# Side-chain chemistry of a nanobody against a Bacteroides glycosyltransferase

A helical surface that mixes charged and hydrophobic side chains poses a double problem: a binder must cover the nonpolar groups while compensating any charges it removes from water. The site studied here, on a Bacteroides glycosyltransferase, was such a surface. All structures and binding effects described below were computed, and none was measured.

Target sequence: NKFSNVYPTIIFIGRLEPKKQLHNILTAIYLLKKRQVNLNCVFIGNGSDKELLMKKAQELKIDKQVWFYGACYDEKQIAQLIFNADLCLSPGNVGLTSIHALSFGTPVITHNNFSHQMPEFEAIIKGVNGDFFKENDIEDMVTTTKNWFQNHPDKNAELIAHCYKIIDSKYNPYYQISIIKQALKQC

Starting nanobody: QVQLVESGGGLVQAGGSLRLSCAASRSSFIFNYMGWYRQAPGKQRELVADITKSGRTSYADSVKGRFTIARDNAKNTAYLQMNSLKPEDTAVYYCNAINLQGIVTDLWGQGTQVTVSS

The predicted pose of the binder on its target:
Amino acid sequence: NKFSNVYPTIIFIGRLEPKKQLHNILTAIYLLKKRQVNLNCVFIGNGSDKELLMKKAQELKIDKQVWFYGACYDEKQIAQLIFNADLCLSPGNVGLTSIHALSFGTPVITHNNFSHQMPEFEAIIKGVNGDFFKENDIEDMVTTTKNWFQNHPDKNAELIAHCYKIIDSKYNPYYQISIIKQALKQC
Amino acid sequence: QVQLVESGGGLVQAGGSLRLSCAASRSSFIFNYMGWYRQAPGKQRELVADITKSGRTSYADSVKGRFTIARDNAKNTAYLQMNSLKPEDTAVYYCNAINLQGIVTDLWGQGTQVTVSS
């Protein structure tokens, strides 16, 4: 555990590139800190924005609340990091990260411009295992994140179960096998 | 330089009302957030209320239903209507404005005293 505090932790996993709009996560942490809502953040990945994000965290004086983990290729370690996080936040398109976060019990927040999103956004159910904010609207992103933690101060067993439910029912390999077996029986 | 000028503080009896104003001088842009914090002696500064450029409001639990924040983007001014004032509302109230365009700019007024007598 990198953090000496007990603040809730946001996780982002992926390439640290401008299109991911990760500077907005740092801005959100700063704005929420002013409202006495303290959050940690871990970034898993590398990319062209890494140095700029580190500099911004220092300039905002939140660098002790932000962990730049680096790239991780160990699936067990990634699963641990996701499970120990309280929320996965993706200011840009979320893609397969939504499935990975939900599979390890972590809710997901991303933007609501669904024509820009890959289909995996459909695993996110507003108010149940995640939420959506208006694309490119930092004010709405901050409000949505704040409201999430107000309504879910802990990542409790009920929330974790909601995250698993969509994965177990629609993205579970055993379910996919059962559908194939059912189809073969009808042949 | 953009300066935040507060007005409207003072002494009032419990149950009374005050209206705070905060005007941003020499600003041609509209702040993403305008709002008030307060600080009582020996306590940390806390957010009382803020309002976004689009009019979305947020309030501390201790003031919900009693305080109303509004803004006039044309005048670059925010207003805090404080009703049903209580002695625990006694504090210095600081205007805050935040511009997120480019480098984050976080501006503070000099503060105005609000004193609520019992």

Numbering runs sequentially along each chain, not by an antibody scheme. Each design was made from, and compared with, the running best, initially the starting nanobody.

## 1. T52K/R56L

T52K/R56L, in CDR2, ranked far worse. Binder T52 had hydrogen-bonded to target E139, while binder R56 formed a salt bridge with target D140 and lay against T143. The design had no reliable pose, and neither replacement could be blamed individually.

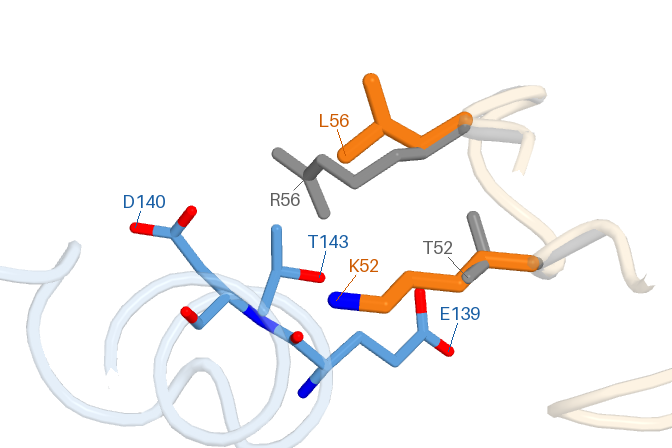
T52K/R56L laid onto the earlier pose near target E139, D140 and T143, with old side chains gray, new ones orange and target residues blue. Throughout, dashed lines are the polar contacts of just the one model drawn; the text goes by what most predictions agree on, which may be fewer bonds.

## 2. S58G/L100E

With S58G/L100E, predicted binding was sharply reduced, and no dependable pose emerged. Glycine removed the CDR2 hydroxyl that bonded to target K146. Glutamate put a charge where the CDR3 leucine had rested on target T27, L31 and I138, a plausibly costly mismatch.

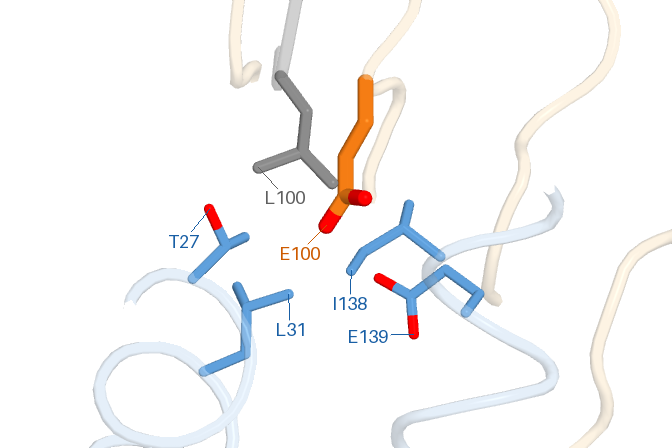
L100E with target T27, L31, I138 and E139.

## 3. I103E

I103E, in CDR3, ranked better and became the running best. Neither side chain touched the target consistently. Binder V104 gained packing against target Y30, while binder L100 lost target L31; the contacts did not clearly explain the improvement.

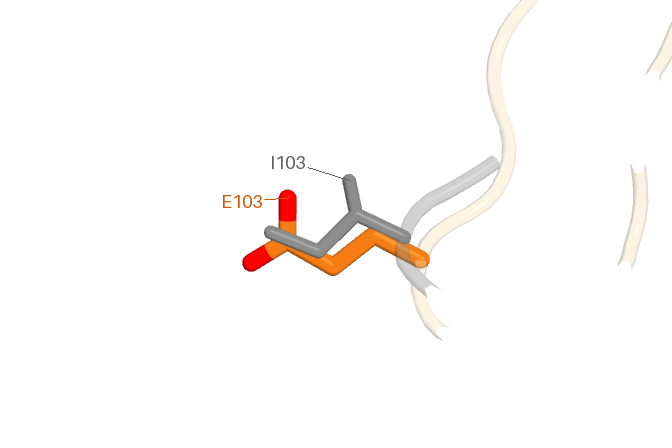
I103E, with no target residue close enough to draw.

## 4. Y33L/S54N

Y33L/S54N was predicted to destabilize the complex severely. The CDR1 tyrosine had covered target L31 and E139, whereas leucine only grazed L31 and R35; binder position 54 remained peripheral. Despite some new contacts elsewhere, binder N32 lost its hydrogen bond to target E139 and binder I98 its packing on target L31. Losing the broad ring was the likelier cause.

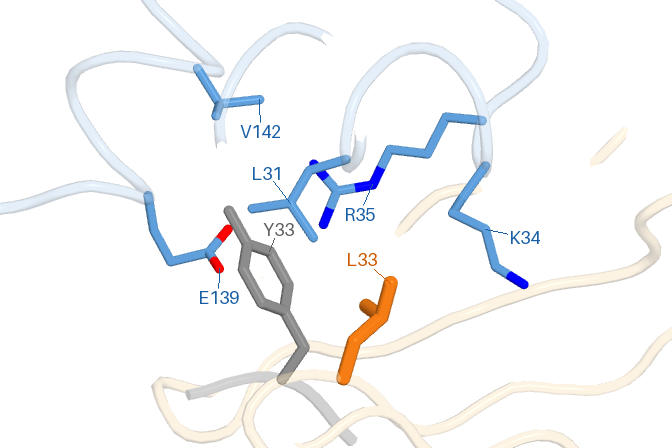
Y33L with target L31, K34, R35, E139 and V142.

## 5. Y33A/D106L

Y33A/D106L ranked far worse and could not be placed reliably. Alanine removed the same ring, while leucine eliminated a CDR3 carboxylate that had hydrogen-bonded to target Y30 and paired with K34. Either loss might have sufficed.

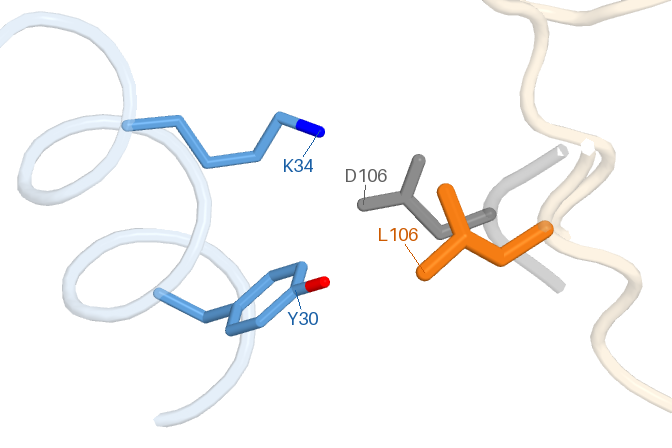
D106L laid onto the earlier pose beside target Y30 and K34.

## 6. T52K/S58Y

The replacements T52K/S58Y were predicted to be highly damaging, leaving the pose uncertain. Binder T52 had sat against target E139, and binder S58 had bonded to target K146. Both new side chains were much larger, so crowding was a possible explanation.

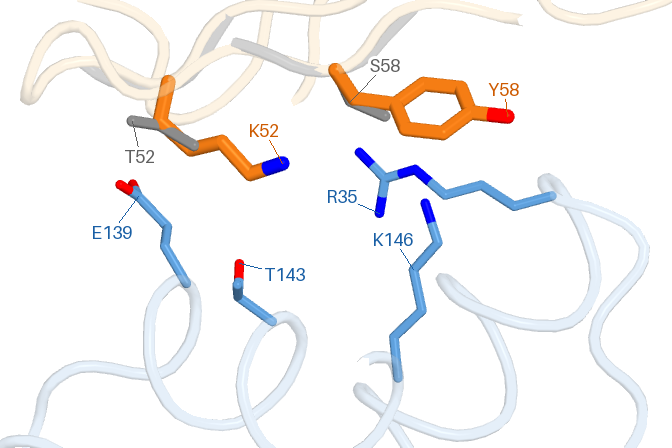
T52K/S58Y laid onto the earlier pose near target R35, E139, T143 and K146.

## 7. S58N

S58N left predicted binding essentially unchanged and was not retained. Asparagine, which like serine can accept a hydrogen bond, preserved the link to target K146. Binder L100 regained contact with target L31 without evident benefit.

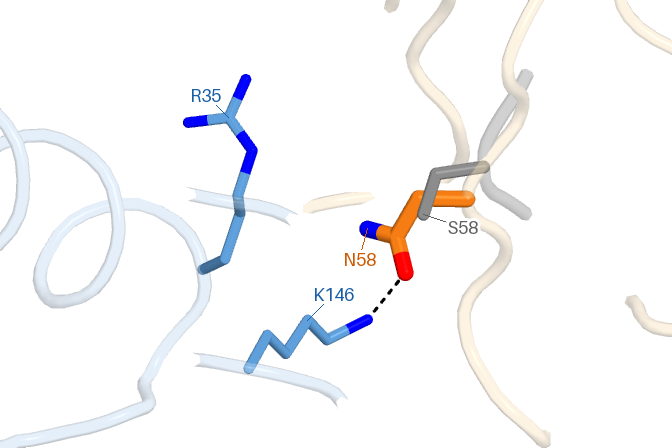
S58N with target R35 and K146.

## 8. R56V/S58N

The modelled interaction became stronger with R56V/S58N, which became the running best. Binder N58 kept the bond to target K146, while V56 gave up the salt bridge to target D140 and only brushed T143. Since S58N alone had been neutral, the gain probably came from R56V. An exposed salt bridge may not repay the cost of immobilizing an arginine.

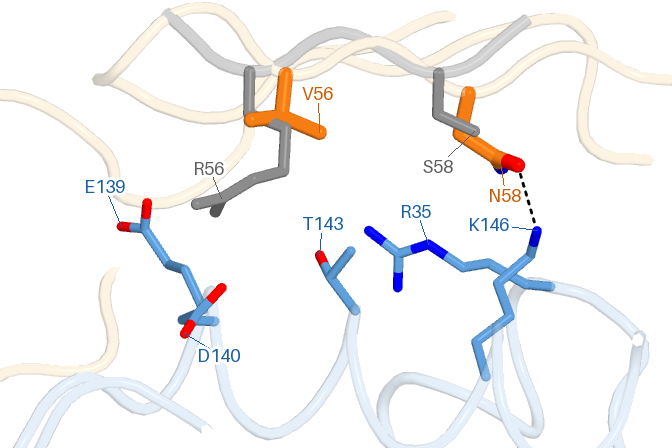
R56V/S58N with target R35, E139, D140, T143 and K146.

## 9. Y33T/D50E

Y33T/D50E ranked far worse, with no credible pose. Threonine lacked the ring that had spanned target L31, R35 and E139. Glutamate kept the charge of binder D50, in CDR2, but its extra length may have disturbed the salt bridge to target R35.

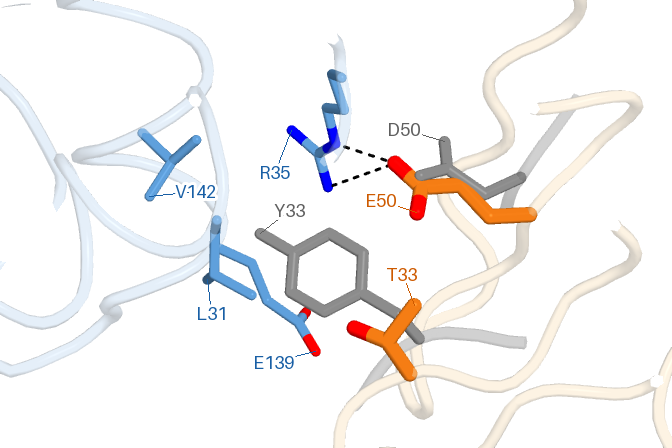
Y33T/D50E with target L31, R35, E139 and V142.

## 10. K53S/N99L

Predicted binding improved with K53S/N99L, and both replacements entered the running best. In CDR2, lysine had merely leaned on target E139, whereas serine hydrogen-bonded to it through both backbone and side chain. CDR3 position 99 made no persistent contact before or after, but the backbone of binder G102 gained a bond to target K56. The serine offered the more direct explanation, although neither replacement was tested alone.

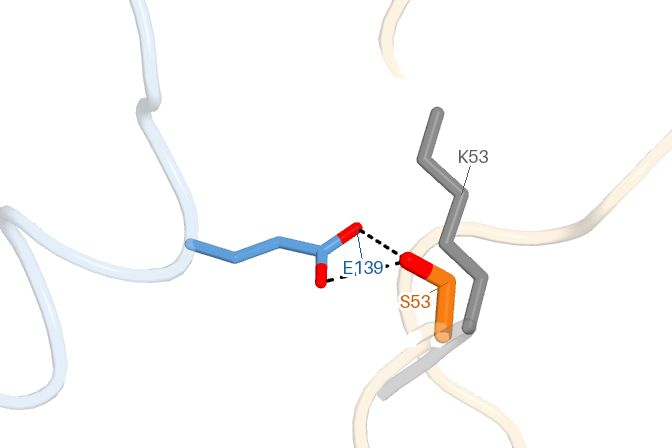
K53S with target E139.

## 11. T52K/D106W

T52K/D106W ranked far worse. The nanobody adopted a different pose, with its K52 paired to target D154 and its W106 against target A157, I160 and A161. These contacts evidently did not compensate for those the old residues had made with target E139, Y30 and K34.

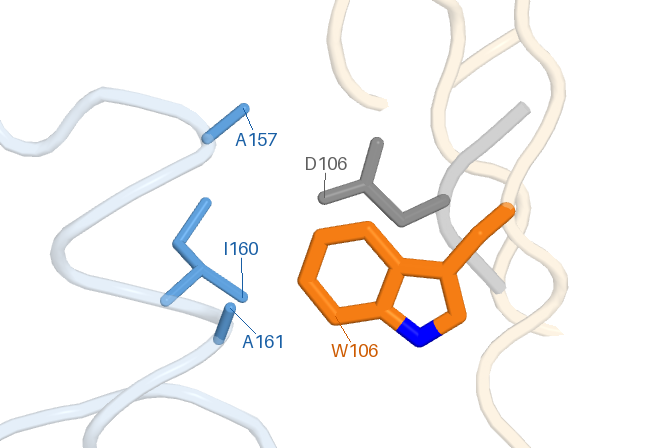
D106W near target A157, I160 and A161, with the old binder laid onto the new pose.

## 12. N32D/L100V

N32D/L100V weakened the modelled interaction. In CDR1, aspartate replaced a hydrogen bond to target E139 with a nearby like charge. Binder V100 still reached target T27 and I138, as leucine had, so repulsion seemed the likelier cause.

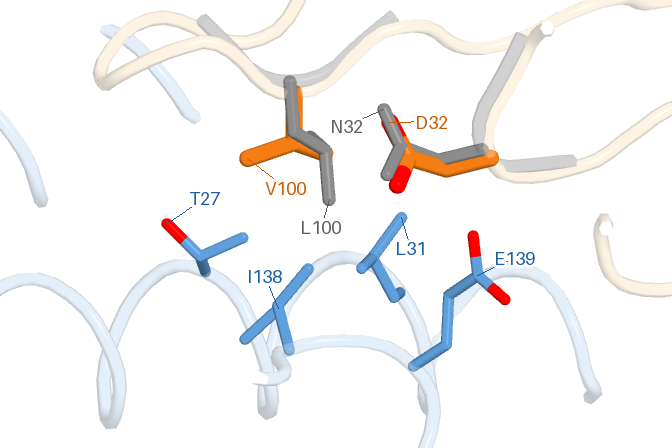
N32D/L100V with target T27, L31, I138 and E139.

## 13. N32V/S53N

For N32V/S53N, predicted binding was greatly reduced. Both positions lost their hydrogen bonds to target E139: valine settled against target L31, and asparagine scarcely reached the glutamate. Binder T52 and S54 bonded to E139 instead, but binder Y33, L47 and N58 lost contacts, suggesting a less favorable seating of the nanobody.

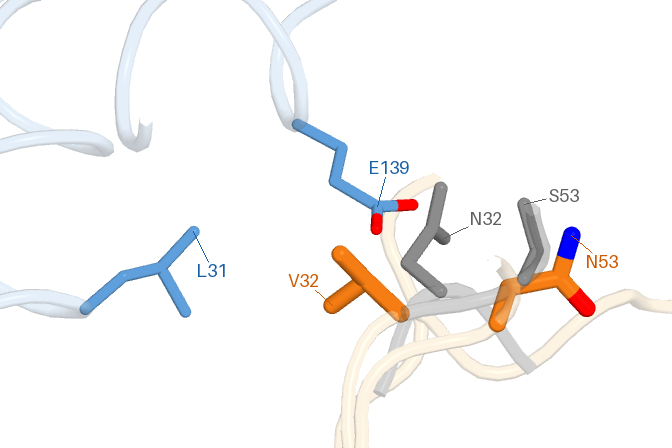
N32V/S53N with target L31 and E139.

## 14. D50R

D50R alone was predicted to destabilize the complex severely, and no trustworthy pose remained. The aspartate had formed a salt bridge with target R35. Arginine presumably both forfeited that pairing and brought a bulky positive group toward another.

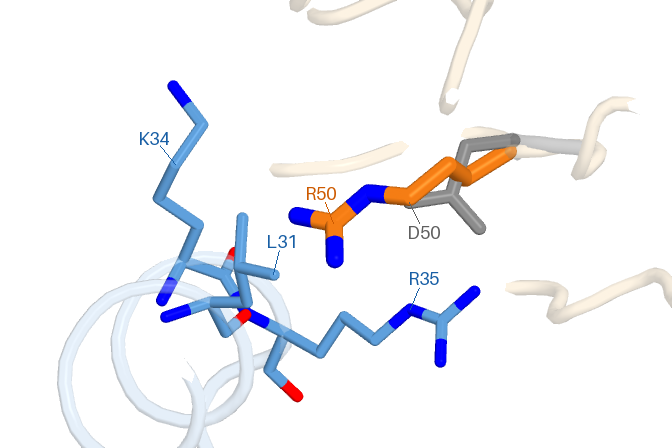
D50R laid onto the earlier pose near target L31, K34 and R35.

## 15. D50N/E103K

D50N/E103K ranked far worse. Asparagine, similar in shape to aspartate but neutral, made only marginal contact with target R35, and binder N32 lost its hold on target E139. Binder E103 had lain near the like charge of target E59, yet lysine formed no lasting contact in its place. The result suggested a need for negative charge at position 50, although E103K may have contributed.

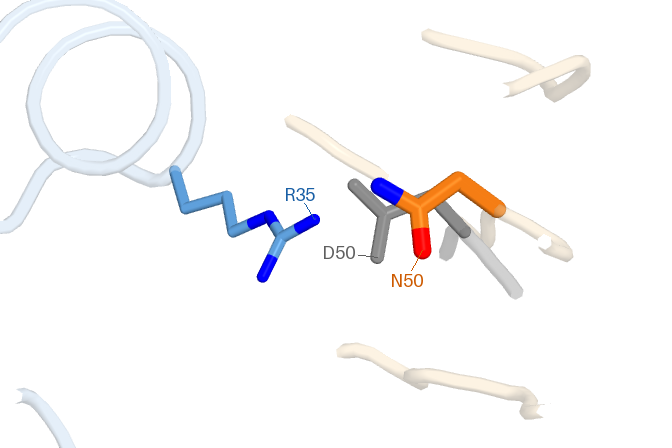
D50N with target R35.

## 16. Y33D/G102S

Y33D/G102S was predicted to be very damaging and gave no reliable pose. Aspartate exchanged the ring for a charge near target L31 and E139. Serine may also have restricted the CDR3 backbone where glycine had bonded to target K56.

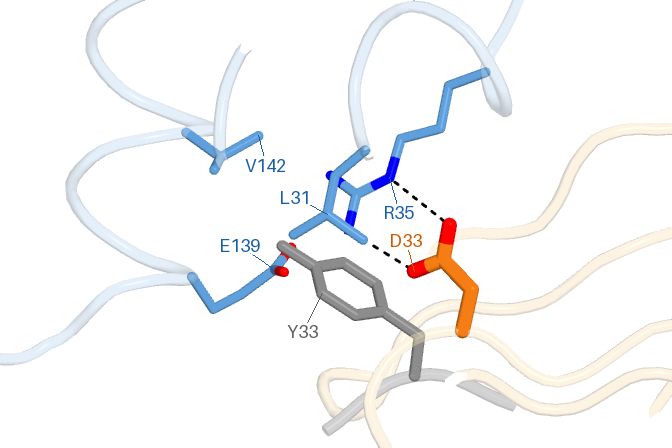
Y33D with target L31, R35, E139 and V142.

## 17. D106F

With D106F, the modelled interaction became much weaker and the pose could not be established. Phenylalanine could reproduce neither the hydrogen bond to target Y30 nor the salt bridge to K34. This single replacement implied that hydrophobic bulk, also tried as leucine and tryptophan, was a poor substitute for the carboxylate.

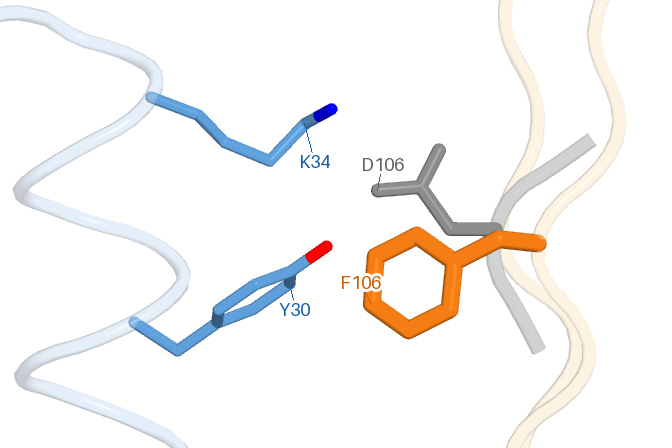
D106F laid onto the earlier pose beside target Y30 and K34.

## What the predictions favor

Design 10 was the best overall. It carried K53S/R56V/S58N/N99L/I103E, ranked far better than the starting nanobody and had a confidently predicted interface.

Final nanobody: QVQLVESGGGLVQAGGSLRLSCAASRSSFIFNYMGWYRQAPGKQRELVADITSSGVTNYADSVKGRFTIARDNAKNTAYLQMNSLKPEDTAVYYCNAILLQGEVTDLWGQGTQVTVSS

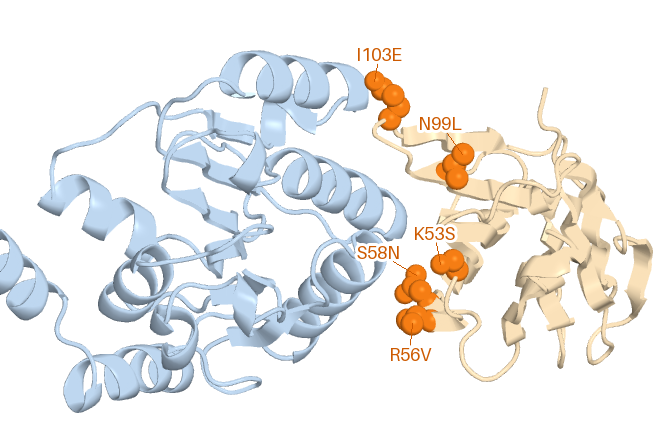
The final complex, with the target pale blue, the binder pale orange and side chains that differ from the start as orange spheres.

The predictions favored aspartates at binder positions 50 and 106, facing target R35 and the Y30/K34 pair respectively; single replacements supported both. Around target E139 they favored neutral hydrogen-bond donors, binder N32 and S53. Serine and asparagine served equally at position 58, opposite target K146, and the salt bridge from position 56 was dispensable.

Nonpolar contact came from binder Y33, I98, L100 and V104, spread over target T27, Y30, L31, L60 and I138, with framework Y37 and L47 against target K34 and R35. Every design lacking Y33 ranked far worse, though each carried a second replacement. Glutamate was preferred to isoleucine at binder position 103, for reasons that remained unclear.

On the same evidence, a binder should avoid positive charge at position 50 and hydrophobic bulk at 106. Less certainly, because these replacements came in pairs, it should keep the ring at 33 and the charge at 50, and avoid lysine at 52 and acidic side chains at 32 or 100.